Student: The target is a phage-related protein from Anaerospora.

Target sequence: MIIETFIWNYKGECEKGTEFANRVIQFESSKKQIQKIAMTPQVQWKFQLAGLNEDRLELEAFFDRHYGNADAFYWTDPDGVQQTVRFAQNKLPITLIRELHDPIGYKAEIILEKVV

Starting antibody Fv: VH: QVELVQSGAEVKKPGESLKISCKGSGYIFTKYDVGWVRQAPGKGLEWMGIIFVKKDEIRYSPSFQGQVTISADKSISTAYLQWSSLKASDTAMYYCATRRTSNVYFEYWGQGTLVTVSS VL: DIALTQPASVSGSPGQSITISCTGTSSNIGALDFVSWYQQHPGKAPKLMIYDVSNRASGVSNRFSGSKSGNTASLTISGLQAEDEADYYCSSYDLSGGMFVFGGGTKLTVL

This is the structural model for those sequences.
């Protein structure tokens, strides 16, 4: 199976989130303990795509052939590092931008998660 | 490497037809769209229109709608700009430029084709 | 019909920084990050310098930077060099007309 590459460049800012799956245990004496659950953090990137209305069809096809959030693909992050990622959501929120009666542009909110 | 090579300079008379070409190489032709840009002598750049190559759809600037015909031949990775009847005001440099369908800018440009229309 | 507004010319001395403005509307520059900048030397094709407001094209010096605020985009060239003398065009995609638009161009002179 060929692993594809995500070719779209984000617009504006790219938000990177890093989260460890720790568990907090609170004792009655106001003491607490932090349990480490995973050895590596969960990493996500959130950004916006935008373009011509015609461009959104290829993005939709890419999402569809990866079965939404199921299949992994390559993506180059803002630091220039090739990541193996998948869509973090099982939906692709696309807004069509209209002037008069024709859709002439689109924007989409994308969240990618690092495959561990 | 991506390259756009345009057909050579043309000297024409008013009323003549003309078809100029832009051949792409070094990339998958259907992954890019081809735009045409006019630059009249001593003037700025004007967007004329674009062909969305994969879908074979064409969008013209209102200023050029009905004035030119844009087309492409996928089998030889070539886009065309065509006039049925040239006017002296068509004298200009014509550039083809390509964009990836995910990009809202023209990354690669042809060398230009100078079209001179004079009696 | 729709054009982006640029100053006709700007000038600077070697080593200085200069900024070229590009003013559009809320339907193009002000709408989304659809701003690109092209450099054109005499007799040559335009060359992409900046895309998506602030990203440098491959091989472009870090002396070139882009930004925008509201309906106005800016190209800044720091450490000005003689080879930077050229015409500069901004470009955007206009959502009111569904068309690409260019600015009128700015001639940069290096004194």

Tutor: Every structure and binding outcome here is predicted by a model rather than measured.

Student: With each chain numbered sequentially, heavy K55 in CDR-H2 rests against target L57. What is the predicted effect of heavy K55R on binding?

Tutor: Improvement. The arginine keeps that contact and adds packing and a salt bridge with target E58. Its longer reach probably suits this acidic helix. This mutant becomes the baseline.

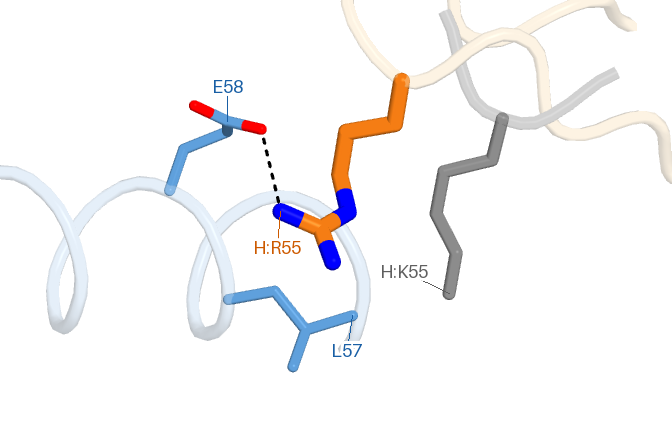
Heavy K55R is shown with the old side chain gray, the new one orange, and target L57 and E58 blue. Each close-up shows one of several predicted models, with close polar atoms joined by dashes; the text counts only contacts that most of the models share.

Student: Heavy K31 in CDR-H1 only grazes target I7. What would you anticipate from heavy K31D?

Tutor: An improvement in predicted binding, so it is kept. The aspartate settles against target I7. A shorter side chain may fit better, though this contact doesn't explain any preference for negative charge.

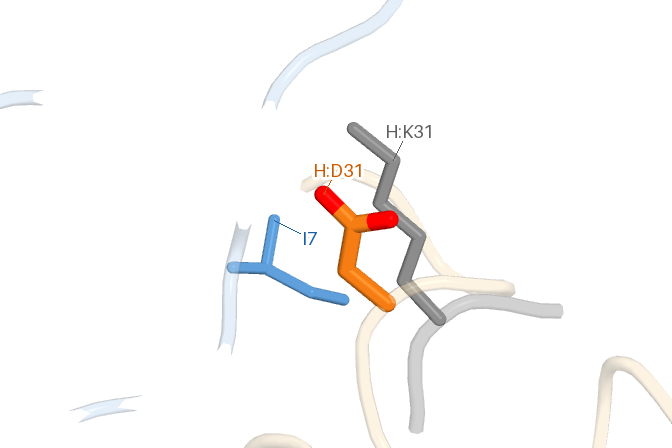
Heavy K31D is shown beside target I7.

Student: Light G98 in CDR-L3 hardly reaches target I104. Is the light G98R mutant a stronger binder than the baseline?

Tutor: Yes, it is predicted to be stronger, and it carries forward. The arginine lies against target I104, probably supplying surface that glycine lacks. Light S96 gains a hydrogen bond to target E99, while light Y93 loses one to the target I104 backbone and light L95 leaves target I97.

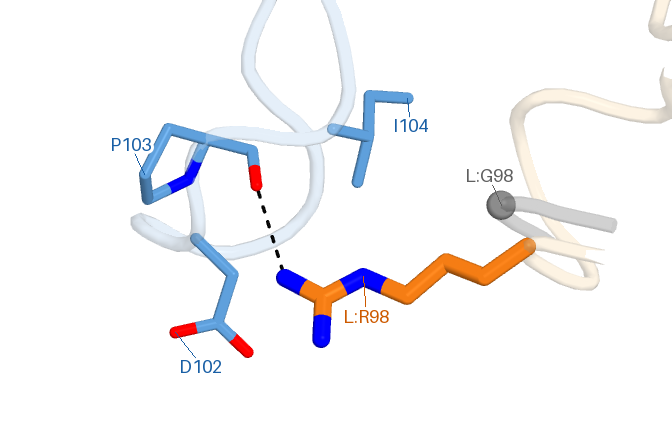
Light G98R is shown with target D102, P103 and I104.

Student: Heavy F52 sits against target L52 and E54, heavy R100 against target I7, and light L95 now against target I104. How does binding shift, if at all, with heavy F52N, heavy R100T and light L95Y together?

Tutor: It shifts downward in the prediction, so the baseline stays. Heavy N52 has no stable contact and heavy T100 only brushes target I7, although light Y95 meets target E99 and I104. Lost heavy-chain packing may outweigh that gain, but no single replacement can be blamed.

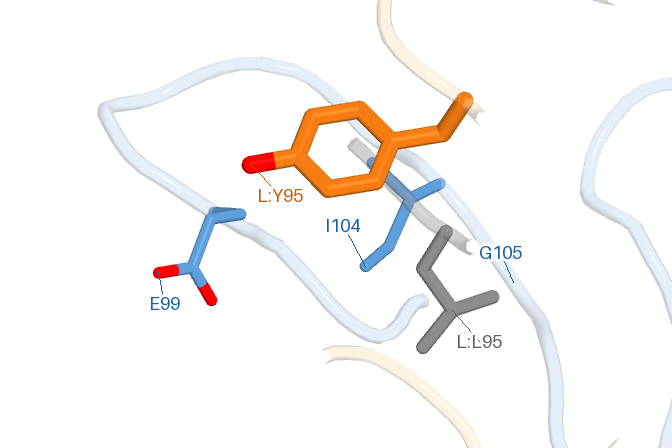
Light L95Y is shown with target E99, I104 and G105.

Student: Take heavy F52R alone, replacing the ring that covers target L52 and E54. Is binding up, down or flat?

Tutor: Far down, as modelled, and the mutant is dropped. The arginine forms a salt bridge with target D55 but gives up both of the ring's contacts, and neighbouring heavy K54 and R55 lose packing on the helix. A charge pair apparently cannot substitute for aromatic packing here.

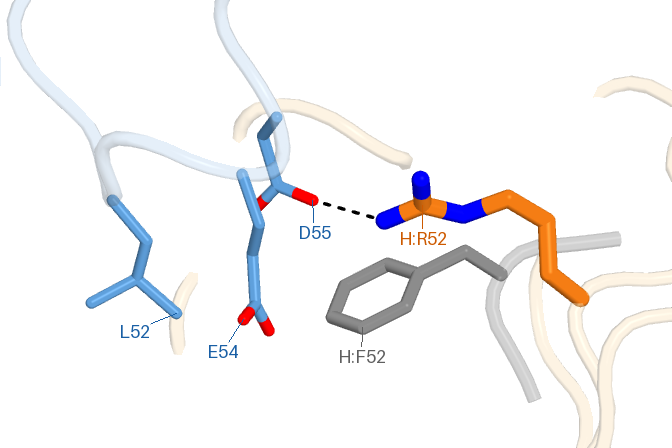
Heavy F52R is shown with target L52, E54 and D55.

Student: Light Y93 in CDR-L3 also leans on target L52. Briefly, what is the consequence of light Y93K?

Tutor: A large predicted decline, so the tyrosine stays. The lysine touches target L52 and I104 and pairs with target E54, but the binder shifts position and heavy F52 loses its packing. Putting a charge in this nonpolar cluster probably disrupts the wider fit.

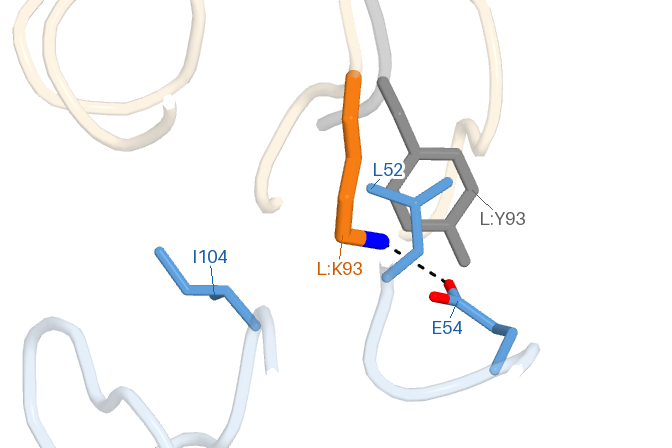
Light Y93K is shown with target L52, E54 and I104, with the old binder laid onto the new pose.

Student: Heavy E57 sits near the like charge of target E54. In CDR-H3, heavy R99 forms a salt bridge with target D55, while heavy S102 touches target W8 and hydrogen-bonds to the target N9 backbone. What would you expect from combining heavy E57I, R99K and S102G?

Tutor: An improvement in computed binding, making this the baseline. Heavy I57 rests against target E54, heavy K99 keeps the salt bridge, and the heavy G102 backbone hydrogen-bonds to target D55. Heavy K54 also gains a salt bridge with target E4. Relief of repulsion and a more flexible loop may both help, but their contributions aren't separated.

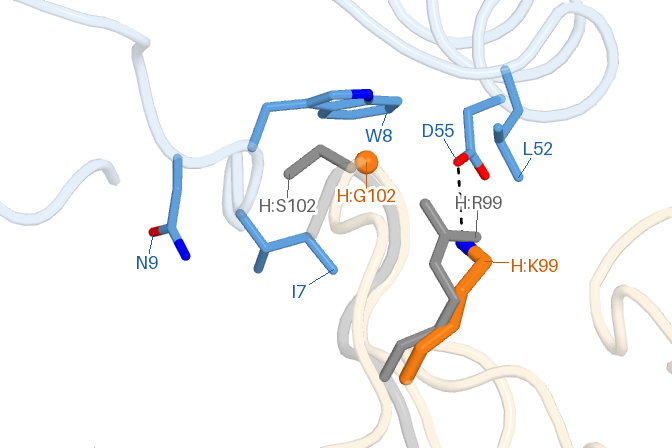
Heavy S102G and R99K are shown with target I7, W8, N9, L52 and D55.

Student: Heavy R55 lies along target L57 and pairs with target E58, heavy V104 contacts target L52, and heavy Y105 skims target N9. Does a mutant with heavy R55Y, V104I and Y105Q bind more strongly than the baseline?

Tutor: No, it is predicted to be far weaker and is set aside. Heavy Y55 keeps the packing but offers target E58 a hydrogen bond in place of a salt bridge, and heavy K54 loses its bridge to target E4. The other two positions keep their contacts. Lost charge pairing is a plausible cause, though the replacements come together.

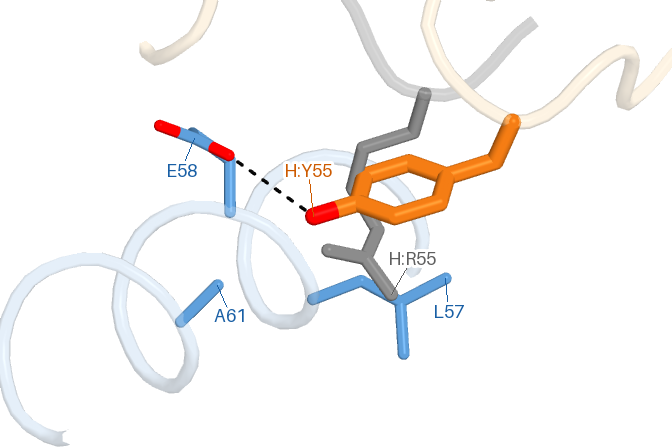
Heavy R55Y is shown with target L57, E58 and A61.

Student: Heavy F52 touches target L52 and E54, heavy G102 bonds to target D55, and heavy V104 meets target L52. Can you tell me how binding shifts with heavy F52N, G102H and V104W?

Tutor: Sharply downward, by prediction, so the baseline holds. The model cannot place this binder reliably, leaving no contacts to interpret. Removing one ring while crowding CDR-H3 with larger side chains might spoil the fit.

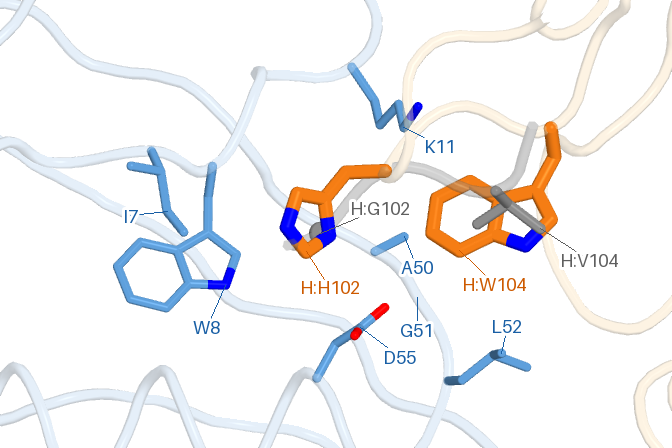
Heavy G102H and V104W are shown with target I7, W8, K11, A50, G51, L52 and D55.

Student: Heavy R59 in CDR-H2 presses against target E54 and forms a salt bridge with it. Up, down or flat after heavy R59K?

Tutor: About flat in the prediction, and the arginine stays. Lysine loses the packing but preserves the bridge, suggesting that either positive side chain serves.

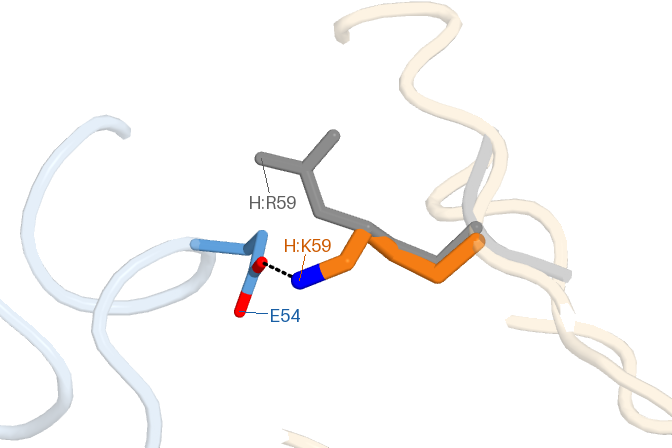
Heavy R59K is shown beside target E54.

Student: Light D52 in CDR-L2 makes a salt bridge with target K11. How would you sum up the effect of light D52E?

Tutor: Essentially none is predicted, so the baseline is unchanged. Glutamate makes the same bridge, and the flexible target lysine probably accommodates the extra length.

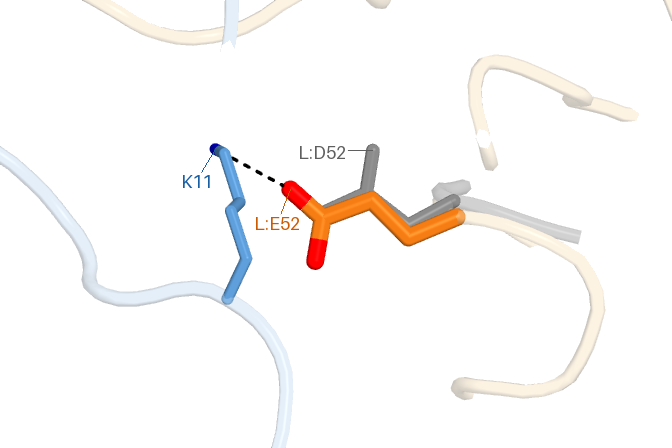
Light D52E is shown beside target K11.

Student: Heavy K99 pairs with target D55, light F34 in CDR-L1 covers target A50 and G51, and light D52 pairs with target K11. What do you anticipate from heavy K99H with light F34P and D52S?

Tutor: A large decline in predicted binding, so none is kept. No dependable arrangement emerges, so contacts cannot explain it. The replacements may weaken charge pairing and remove a flat face from the target strand, and proline could also distort its loop.

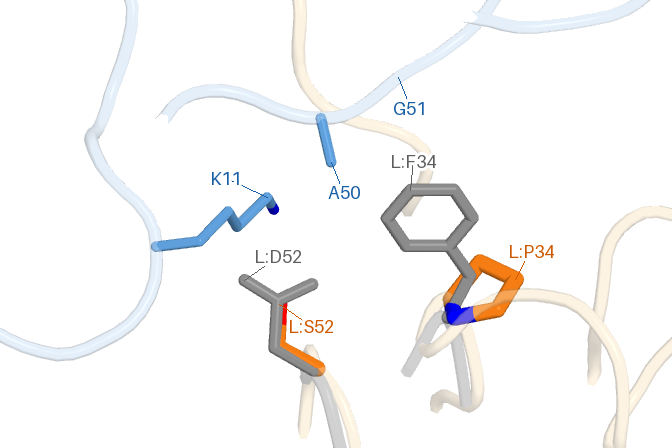
Light F34P and D52S are shown with target K11, A50 and G51, with the mutant laid onto the baseline's pose.

Student: Heavy T101 in CDR-H3 touches target W8 and E58. Is the heavy T101V mutant stronger than the baseline?

Tutor: No, it is modelled as roughly equivalent, and threonine stays. The similarly shaped valine keeps target W8 but loses target E58, suggesting that neither the hydroxyl nor that contact is essential.

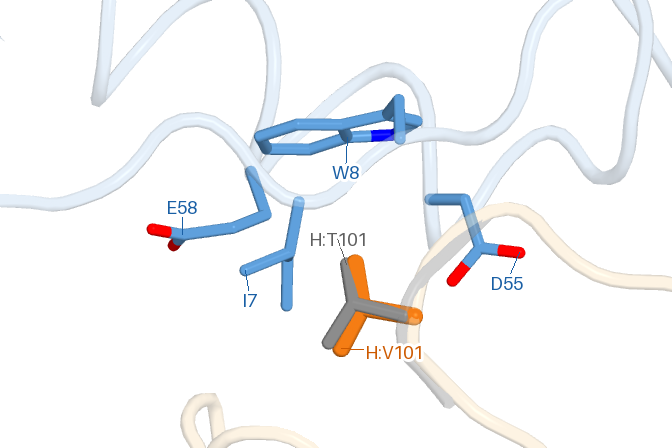
Heavy T101V is shown with target I7, W8, D55 and E58.

Student: Heavy V104 rests on target L52. How does binding shift, if at all, with heavy V104I alone?

Tutor: It doesn't shift appreciably in the prediction, so valine stays. Isoleucine reaches target G51 as well as L52, while light L32 loses target I97. This tolerance suggests that the earlier drop with heavy R55Y, V104I and Y105Q stems from the other replacements or from the combination.

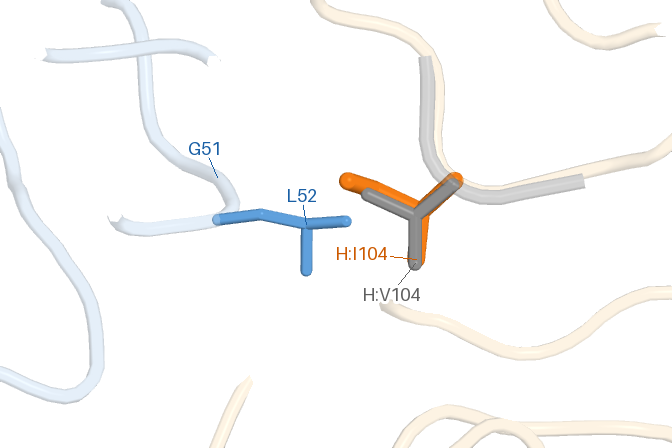
Heavy V104I is shown with target G51 and L52.

Student: Which design is best overall?

Tutor: The one carrying heavy K31D, K55R, E57I, R99K and S102G with light G98R. It is predicted to bind far better than the start, with a confidently modelled interface.

Its sequence: VH: QVELVQSGAEVKKPGESLKISCKGSGYIFTDYDVGWVRQAPGKGLEWMGIIFVKRDIIRYSPSFQGQVTISADKSISTAYLQWSSLKASDTAMYYCATKRTGNVYFEYWGQGTLVTVSS VL: DIALTQPASVSGSPGQSITISCTGTSSNIGALDFVSWYQQHPGKAPKLMIYDVSNRASGVSNRFSGSKSGNTASLTISGLQAEDEADYYCSSYDLSGRMFVFGGGTKLTVL

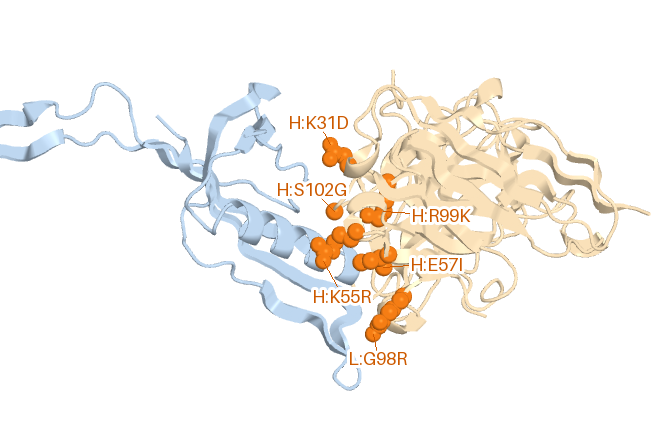
The whole final complex is shown with the target pale blue, the binder pale orange, and side chains that differ from the start as orange spheres.

Student: What does this target want from a binder?

Tutor: The predictions favor an aromatic and nonpolar cluster around target L52, made of heavy F52 and V104 with light Y93 and F100. Beside it, light F34 covers target A50 and G51.

Along the acidic helix, they favor positive side chains: heavy R55 for target E58, arginine or lysine at heavy 59 for target E54, and heavy K99 for target D55. That lysine, an uncharged heavy 57 and glycine at heavy 102 are favored as a set. Further out, the preferred design has heavy D31 against target I7, either acid at light 52 for target K11, and light R98 lying on target I104 while pairing with target D102.

Conservative replacements at heavy 101 and 104 appear tolerated. The predictions disfavor combinations that strip away salt bridges or packing, and they argue strongly against trading the rings at heavy 52 or light 93 for positive charges, even when a new salt bridge forms.